Interviewer: The target is the Swiss Army Knife 2H phosphoesterase domain-containing protein from Thalassotalea: MTYRLLSATLTALIVLTSYSVIGQVKTQTHSQEQEQPIARALKDNSEKVFSISEDKNFSHWLTIKPVELKDNSGLVYLGGRISQAQVDKYLAQMKTHLGDDYDTFRQNQGARDHYSFHLTLINPYEYQTIDTSKLDLAKGIAVELLGLGRVSNDKHTAYYVVAHSPEGQYFRQQVKLGHKDFHVTLGFNQSDVYDRGKGRDTLLKN

The starting nanobody, numbered sequentially along its chain, is: QVQLQESGGGLVQAGGSLRLSCAASGSISSSNLMGWYRQAPGKQREFVAISNLGTPNYAGSVKGRFTISRDNAKNTVYLQMNSLEPEDTAVYYCNVYKLEFPYWGQGTQVTVSA

Predicted structure:
């Protein structure tokens, strides 16, 4: 097991000015150029990045308890609460990528999610379709947080922790739902990205 | 991208029946949820029925009267509406959920006269 190697992965300093619609000058994430969010999104969506599995210092297992949550329009869904301590290292990595824009991305997620973190097991529209008596809400669900991911569409960029959970997929199968890219949203520029996959292929290198 | 087109709405007397159809174009699979919502004037859009990989689910107000079915080969979902009541008058919207994003049709009017 070679994951201990380890930690020293990144220290790129990103010096950024203001968030005023990302007048951000490209900064130095190891010659990986920081582009406007839309350009980064297009670039990231075209890259199939294999590999973060070899850096075990960025992954760890936790257990979530399924609970009913509500989104900002009052729709009920099922998810698990995630503490900030459980995502701190991904937040630090996110700050390195975003520089001065970090606070804006974090504030937008905080405002949406009431300054807390969660993993969605069953989203609000799916929740309307299911027979909840088929679910064991008392049993914890093991989740592996794999690393920081990023995705963009034409207008928005989101950062999140990519999560792996065979038990979570099984949980969904009990109510006849398909595969879900589990994740923990950490931040976005104005709005989350809902129309792109957030699986392992979106993990950032390092 | 997904595009949805509803059809089959119209005017019907109470006790009558209508069958709505919704054809989806674009990239969807049988695991994507398809369903029906409705919105009466001055009210919020409300859930009617949804079809997924398992047993369909219905709003309580329509259970036993409405039946959703799906033809995955045509990417089309149907809503058979029987024993219609004036309270069923609304614009009916088809929906498909892909990833985390709901796609909506433009709606079809159903009017049930007393």
């Amino acid at each position: 097991m070679t994951y201990r190697l380890l930690s020293a992965t990144l220290t790129a300093l990103i010096v950024l000015t203001s968030y005023s619609v990302i007048g951000q000058v490209k900064t130095q994430t190891h010659s990986q150029e920081q582009e406007q969010p839309i350009a980064r999104a297009l670039k990231d969506n075209s890259e199939k990045v294999f590999s973060i599995s070899e850096d075990k210092n960025f992954s760890h297992w936790l257990t979530i308890k399924p609970v009913e949550l509500k989104d900002n329009s009052g729709l009920v869904y099922l998810g698990g609460r995630i503490s900030q301590a459980q995502v701190d290292k991904y937040l630090a990595q996110m700050k390195t990528h975003l520089g001065d824009d970090y606070d804006t991305f974090r504030q937008n997620q905080g405002a949406r999610d009431h300054y807390s973190f969660h993993l969605t097991l069953i989203n609000p529209y799916e929740y309307q379709t299911i027979d909840t008596s088929k679910l064991d809400l008392a049993k914890g669900i093991a989740v592996e947080l794999l690393g920081l991911g990023r995705v963009s569409n034409d207008k928005h960029t989101a950062y999140y922790v990519v999560a792996h959970s065979p038990e979570g997929q099984y949980f969904r199968q009990q109510v006849k739902l398909g595969h879900k890219d589990f994740h923990v949203t950490l931040g976005f520029n104005q709005s989350d990205v809902y129309d792109r996959g957030k699986g392992r292929d979106t993990l950032l290198k390092n | 991208q997904v595009q949805l087109q509803e059809s089959g709405g119209g005017l019907v007397q109470a006790g009558g029946s209508l069958r709505l159809s919704c054809a989806a174009s674009g990239s969807i699979s049988s695991s994507n949820l398809m369903g029906w919502y409705r919105q009466a004037p001055g009210k919020q859009r409300e859930f009617v029925a949804i079809s997924n990989l398992g047993t369909p689910n219905y709003a309580g107000s329509v259970k036993g009267r409405f039946t959703i079915s799906r033809d995955n080969a045509k990417n089309t979902v149907y809503l058979q509406m029987n024993s219609l009541e004036p309270e069923d008058t609304a614009v009916y919207y088809c929906n498909v959920y892909k990833l985390e994003f709901p796609y909506w049709g433009q709606g079809t009017q159903v009017t049930v006269s007393a």

Designer: All structures and binding effects here are computed, with none measured experimentally.

Interviewer: What does Y97K do in the binder's CDR3?

Designer: Predicted affinity falls. Tyr97 hydrogen-bonds to the target's Asn123 and rests against Tyr125, whereas the lysine design cannot be placed reliably. A charged tip may suit this aromatic surface poorly.

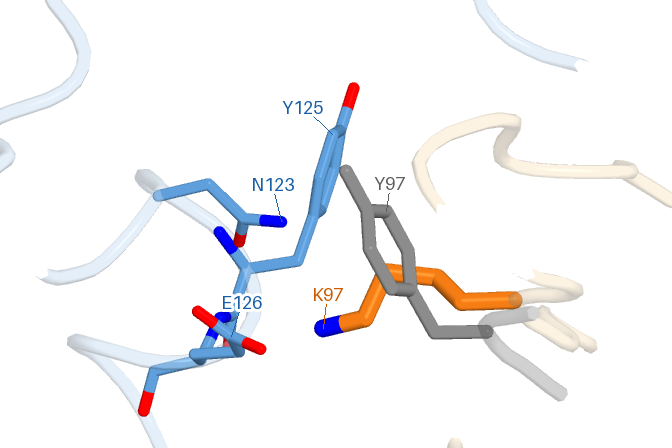
Y97K beside the target's Asn123, Tyr125 and Glu126, with the old side chain gray, the new one orange and target residues blue. Here and below, any dashes link polar atoms that lie close in one sampled model; a bond that most other predictions lack is treated as absent in the text.

Interviewer: What about I50Y and N52Y in CDR2, together with P102Y?

Designer: They lower predicted affinity. In the baseline, Ile50 leans on the target's Thr129, Asn52 hydrogen-bonds to it, and Pro102 sits against the target's Tyr125. Three tyrosines might crowd these spots, but the new pose is uncertain and no single edit can be blamed.

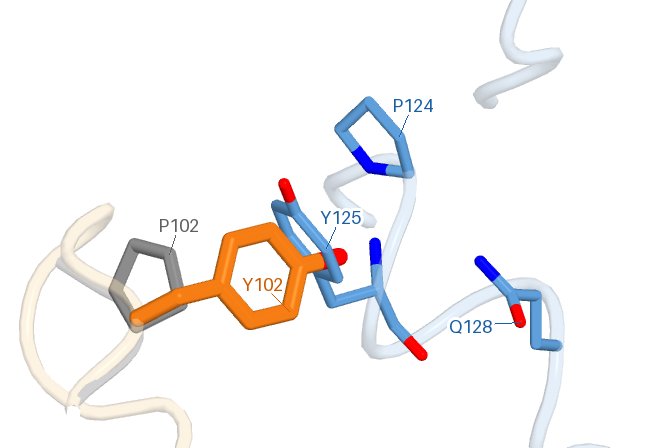
P102Y, laid onto the earlier pose, near the target's Pro124, Tyr125 and Gln128.

Interviewer: And L33W in CDR1, with N52F and N57V?

Designer: Predicted affinity drops, with no dependable pose. Leu33 originally touches the target's Glu126, while Asn52 and Asn57 hydrogen-bond to its Thr129 and the Gln128 backbone, respectively. Neither phenylalanine nor valine can make those side-chain bonds, which may contribute.

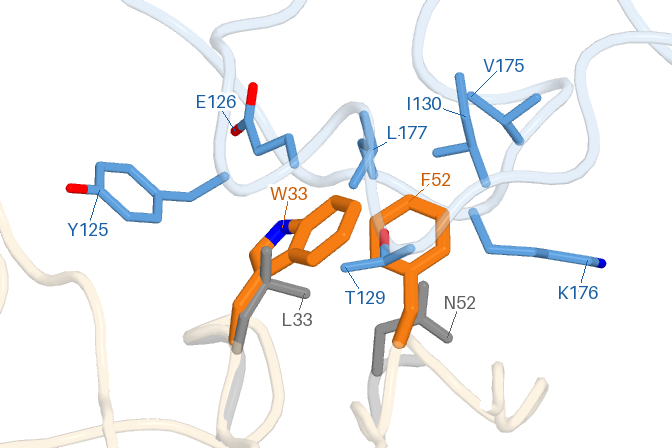
L33W and N52F, laid onto the earlier pose, near target residues including Glu126, Thr129 and Leu177.

Interviewer: How does N57Y fare alone?

Designer: It brings a fall in predicted affinity. Asn57 both bonds to the target's Gln128 backbone and nestles against Thr129. The tyrosine's placement is unresolved, but a long ring probably cannot reproduce the short amide's geometry.

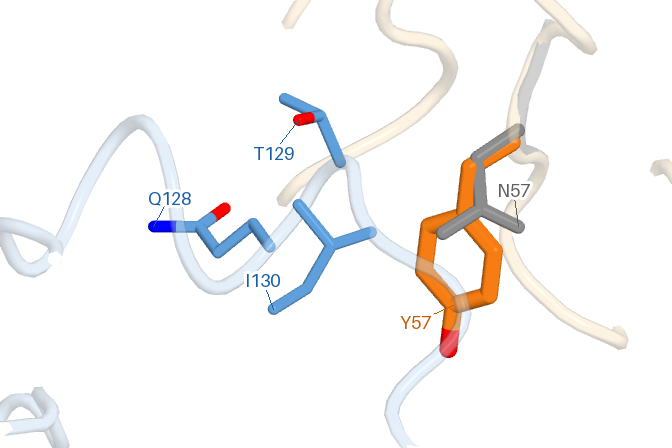
N57Y, laid onto the earlier pose, beside the target's Gln128, Thr129 and Ile130.

Interviewer: What happens with E100H in CDR3?

Designer: Predicted affinity goes down. Glu100 hydrogen-bonds to the target's Asn123, forms a salt bridge with Lys180, and lies against Tyr194, pairing with it backbone to backbone. Histidine lacks the negative charge, a plausible cause, though its own contacts are uncertain.

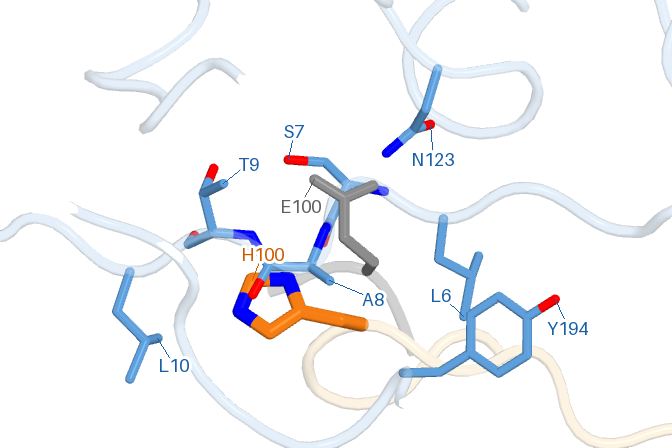
E100H with target residues including Asn123 and Tyr194.

Interviewer: And E100M?

Designer: This also lowers predicted affinity. Methionine is flexible and about as long as glutamate, but cannot form the salt bridge. No trustworthy pose emerges, and I infer that reach alone is insufficient. The baseline remains the starting design.

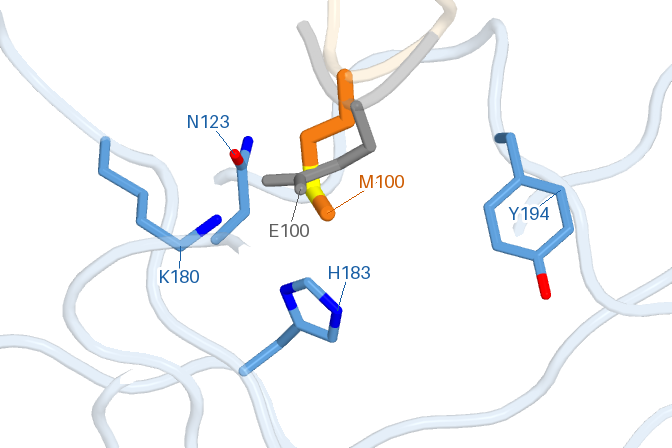
E100M near the target's Asn123, Lys180, His183 and Tyr194.

Interviewer: What about G54L and P56A in CDR2, plus F101K?

Designer: Predicted affinity rises, and this becomes the baseline. Gly54 grazes the target's Lys176, but Leu54 has no consistent contact, nor does either residue at 56. Lys101 keeps Phe101's contact with the target's Tyr194 and loses Asp195. As the pose shifts, the binder's Thr55 meets Lys176, and Glu100 switches its salt bridge from Lys180 to Lys198. The gain could come from that repositioning, but cannot be assigned to one edit.

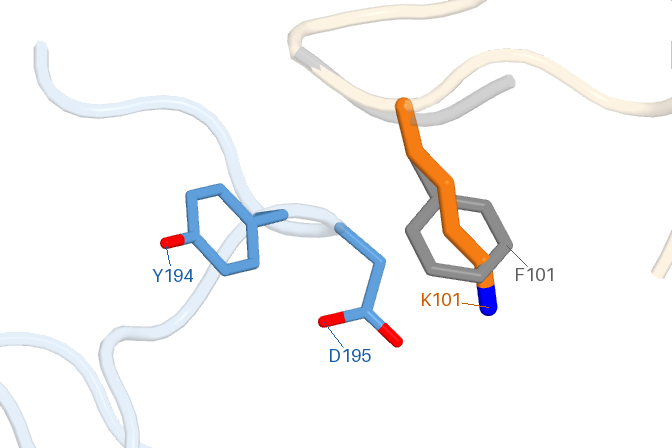
F101K beside the target's Tyr194 and Asp195.

Interviewer: What does Y97I do on that baseline?

Designer: It raises predicted affinity and is carried forward. Isoleucine gives up tyrosine's contacts with the target's Asn123, including the hydrogen bond, but stays against Tyr125. The pose moves again, returning Glu100 from Lys198 to Lys180. Given the earlier lysine result, a compact nonpolar side chain seems to suit this spot.

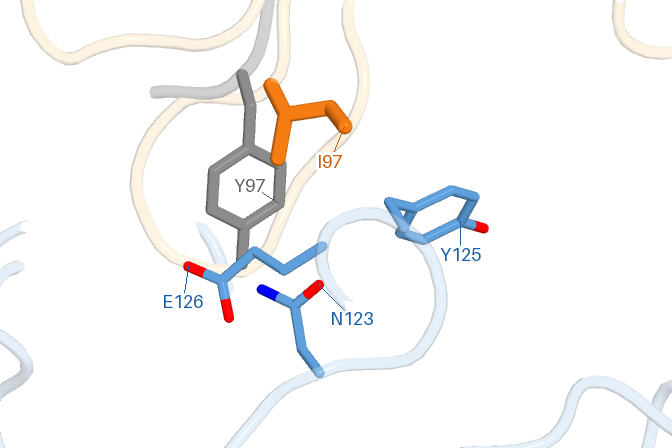
Y97I beside the target's Asn123, Tyr125 and Glu126.

Interviewer: How about E100Q?

Designer: Predicted affinity falls sharply. Glutamine preserves the packing and backbone bond with the target's Tyr194, but loses the Asn123 hydrogen bond and Lys180 salt bridge. The binder shifts, and the bonds that its Asn52 and Asn57 now make to the backbones of Lys176 and Thr129 disappear too. Since glutamine has nearly glutamate's shape, the charge is likely what matters, consistent with histidine and methionine.

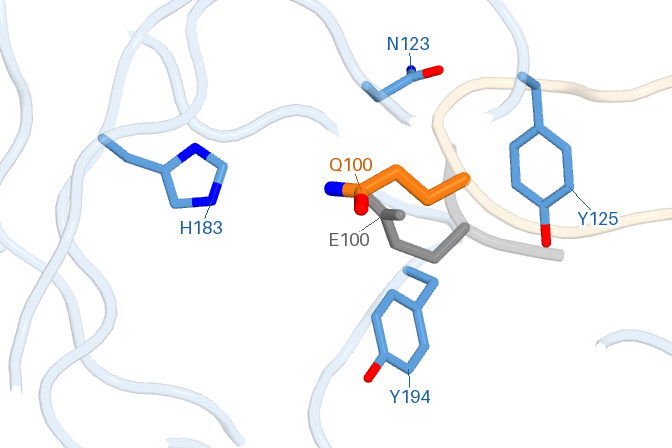
E100Q, with the old binder laid onto the new pose, near the target's Asn123, Tyr125, His183 and Tyr194.

Interviewer: And L54M?

Designer: Predicted affinity is essentially unchanged, so Leu54 stays. In this baseline leucine only brushes the target's Lys176, and methionine makes no lasting contact. There seems little to lose in the exchange.

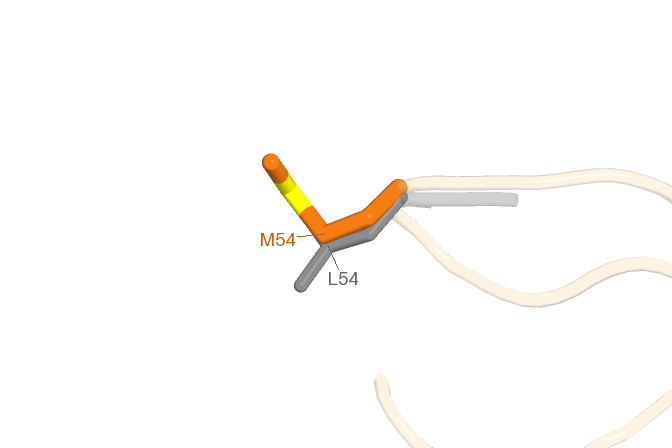
L54M, with the old binder laid onto the new pose and no target residue close enough to draw.

Interviewer: What comes of combining L54F, N57Y and P102H?

Designer: A large fall in predicted affinity. Phe54 makes fuller contact with the target's Lys176, and His102 retains proline's contact with Tyr125. However, Tyr57 trades asparagine's packing and backbone bond at Thr129 for glancing contacts with Thr129, Asp131, Val175 and Lys176. The binder's Glu100 also ends up near the like-charged Asp192. The lost bond and the repulsion may both count, though the edits are not separated here.

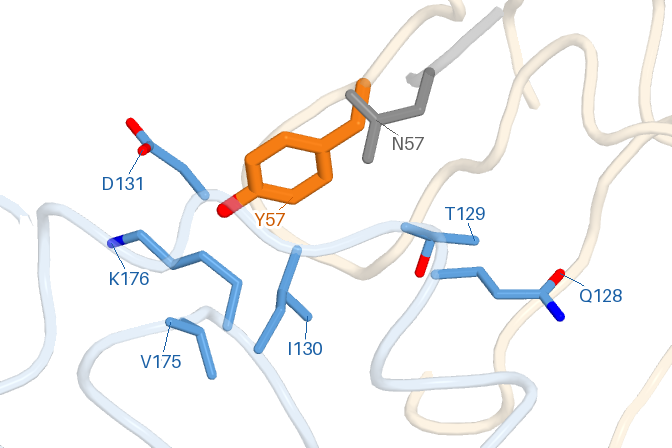
N57Y among target residues including Thr129, Asp131, Val175 and Lys176.

Interviewer: What about P102D by itself?

Designer: Predicted affinity drops steeply, leaving no reliable pose. Pro102 offers the target's Tyr125 a nonpolar ring and restrains the binder's loop. Aspartate supplies neither and adds a charge, which probably explains the loss.

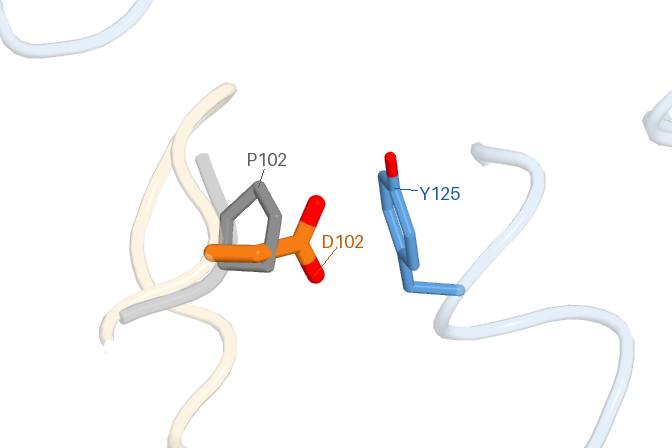
P102D, laid onto the earlier pose, beside the target's Tyr125.

Interviewer: And I50D with I97S and Y103L?

Designer: Together they lower predicted affinity greatly. The baseline's isoleucines rest on the target's Thr129 and Tyr125, while Tyr103 just skims Asp195. The new contacts are unclear, but making two nonpolar contact residues polar is a likely contributor.

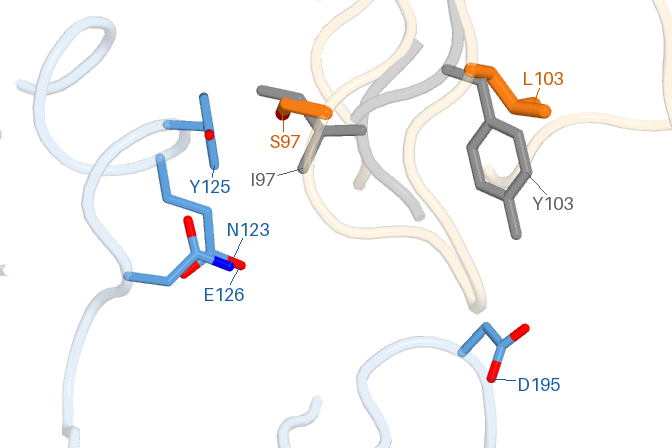
I97S and Y103L, laid onto the earlier pose, near the target's Asn123, Tyr125, Glu126 and Asp195.

Interviewer: How do I50F, L54Y and N57L fare?

Designer: Predicted affinity declines. Phe50 and Leu57 still lie against the target's Thr129, and Tyr54 engages Lys176 more than leucine does. But the pose shifts, and Leu57 lacks asparagine's bond to the Thr129 backbone. Extra nonpolar contact may not repay that loss, although any of the three could be responsible.

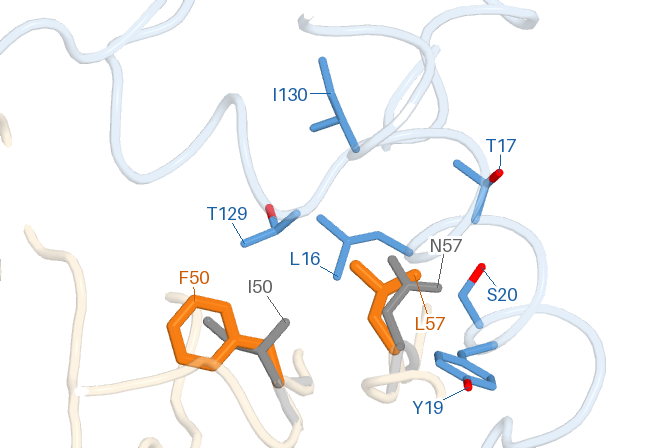
N57L and I50F, with the old binder laid onto the new pose, near target residues including Thr129 and Ile130.

Interviewer: What does T55G do in CDR2?

Designer: Predicted affinity rises substantially, and the edit is kept. Thr55 has no stable target contact in the baseline, and Gly55 only grazes the target's Lys176. Its neighbours gain more: Leu54 settles against Leu177, and Ala56 forms a backbone hydrogen bond to Lys176. Glycine allows backbone angles that threonine resists, so it probably lets the loop fit closer.

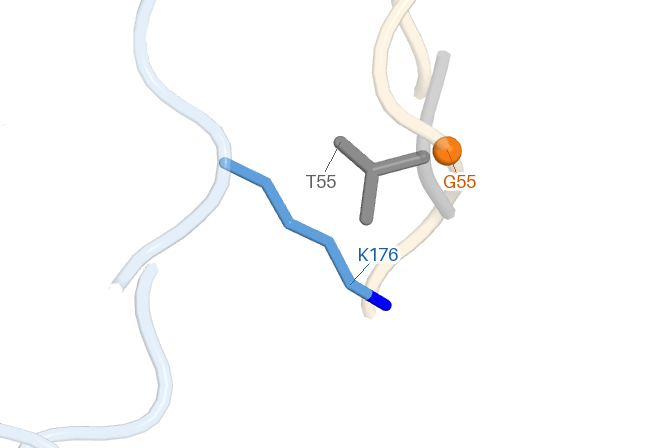
T55G, with the old binder laid onto the new pose, beside the target's Lys176.

Interviewer: Which design comes out best overall?

Designer: That one, carrying G54L, T55G, P56A, Y97I and F101K. Its predicted affinity is far above the starting design's, and its interface is modelled with confidence: QVQLQESGGGLVQAGGSLRLSCAASGSISSSNLMGWYRQAPGKQREFVAISNLLGANYAGSVKGRFTISRDNAKNTVYLQMNSLEPEDTAVYYCNVIKLEKPYWGQGTQVTVSA

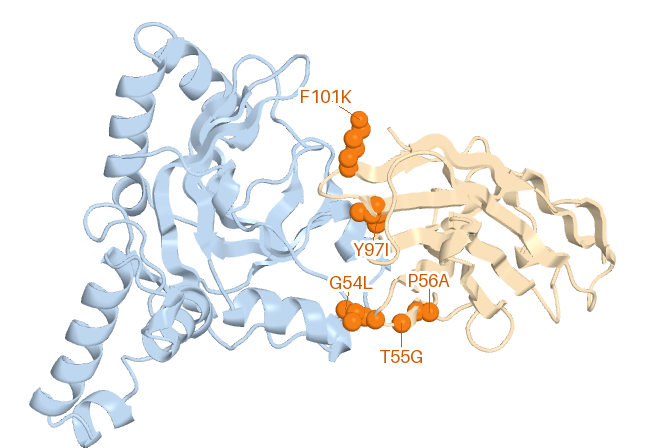
The final complex, with the target pale blue, the binder pale orange and side chains that differ from the start as orange spheres.

Interviewer: So what does this target want from a binder?

Designer: In CDR3, the predictions favor a negatively charged Glu100, engaging the target's Asn123, Lys180 and Tyr194, with compact, nonpolar Ile97 and Pro102 against Tyr125. Leu99 adds contacts with Asp195 and Arg196, though no edit tests it.

In CDR2, they favor small amides at 52 and 57, bonding to the target's Lys176 and Thr129 backbones, and glycine at 55, which appears to bring Leu54 and Ala56 into contact. Around these, the binder's Leu33 meets Leu177, Ile50 and framework Phe47 cover Thr129, and framework Tyr37 hydrogen-bonds to Gln128.

The predictions argue against removing Glu100's charge, putting lysine at 97 or aspartate at 102, and replacing Asn57 with tyrosine. Bulky rings at 50 and 52 also look unfavorable, although they appear only alongside other edits.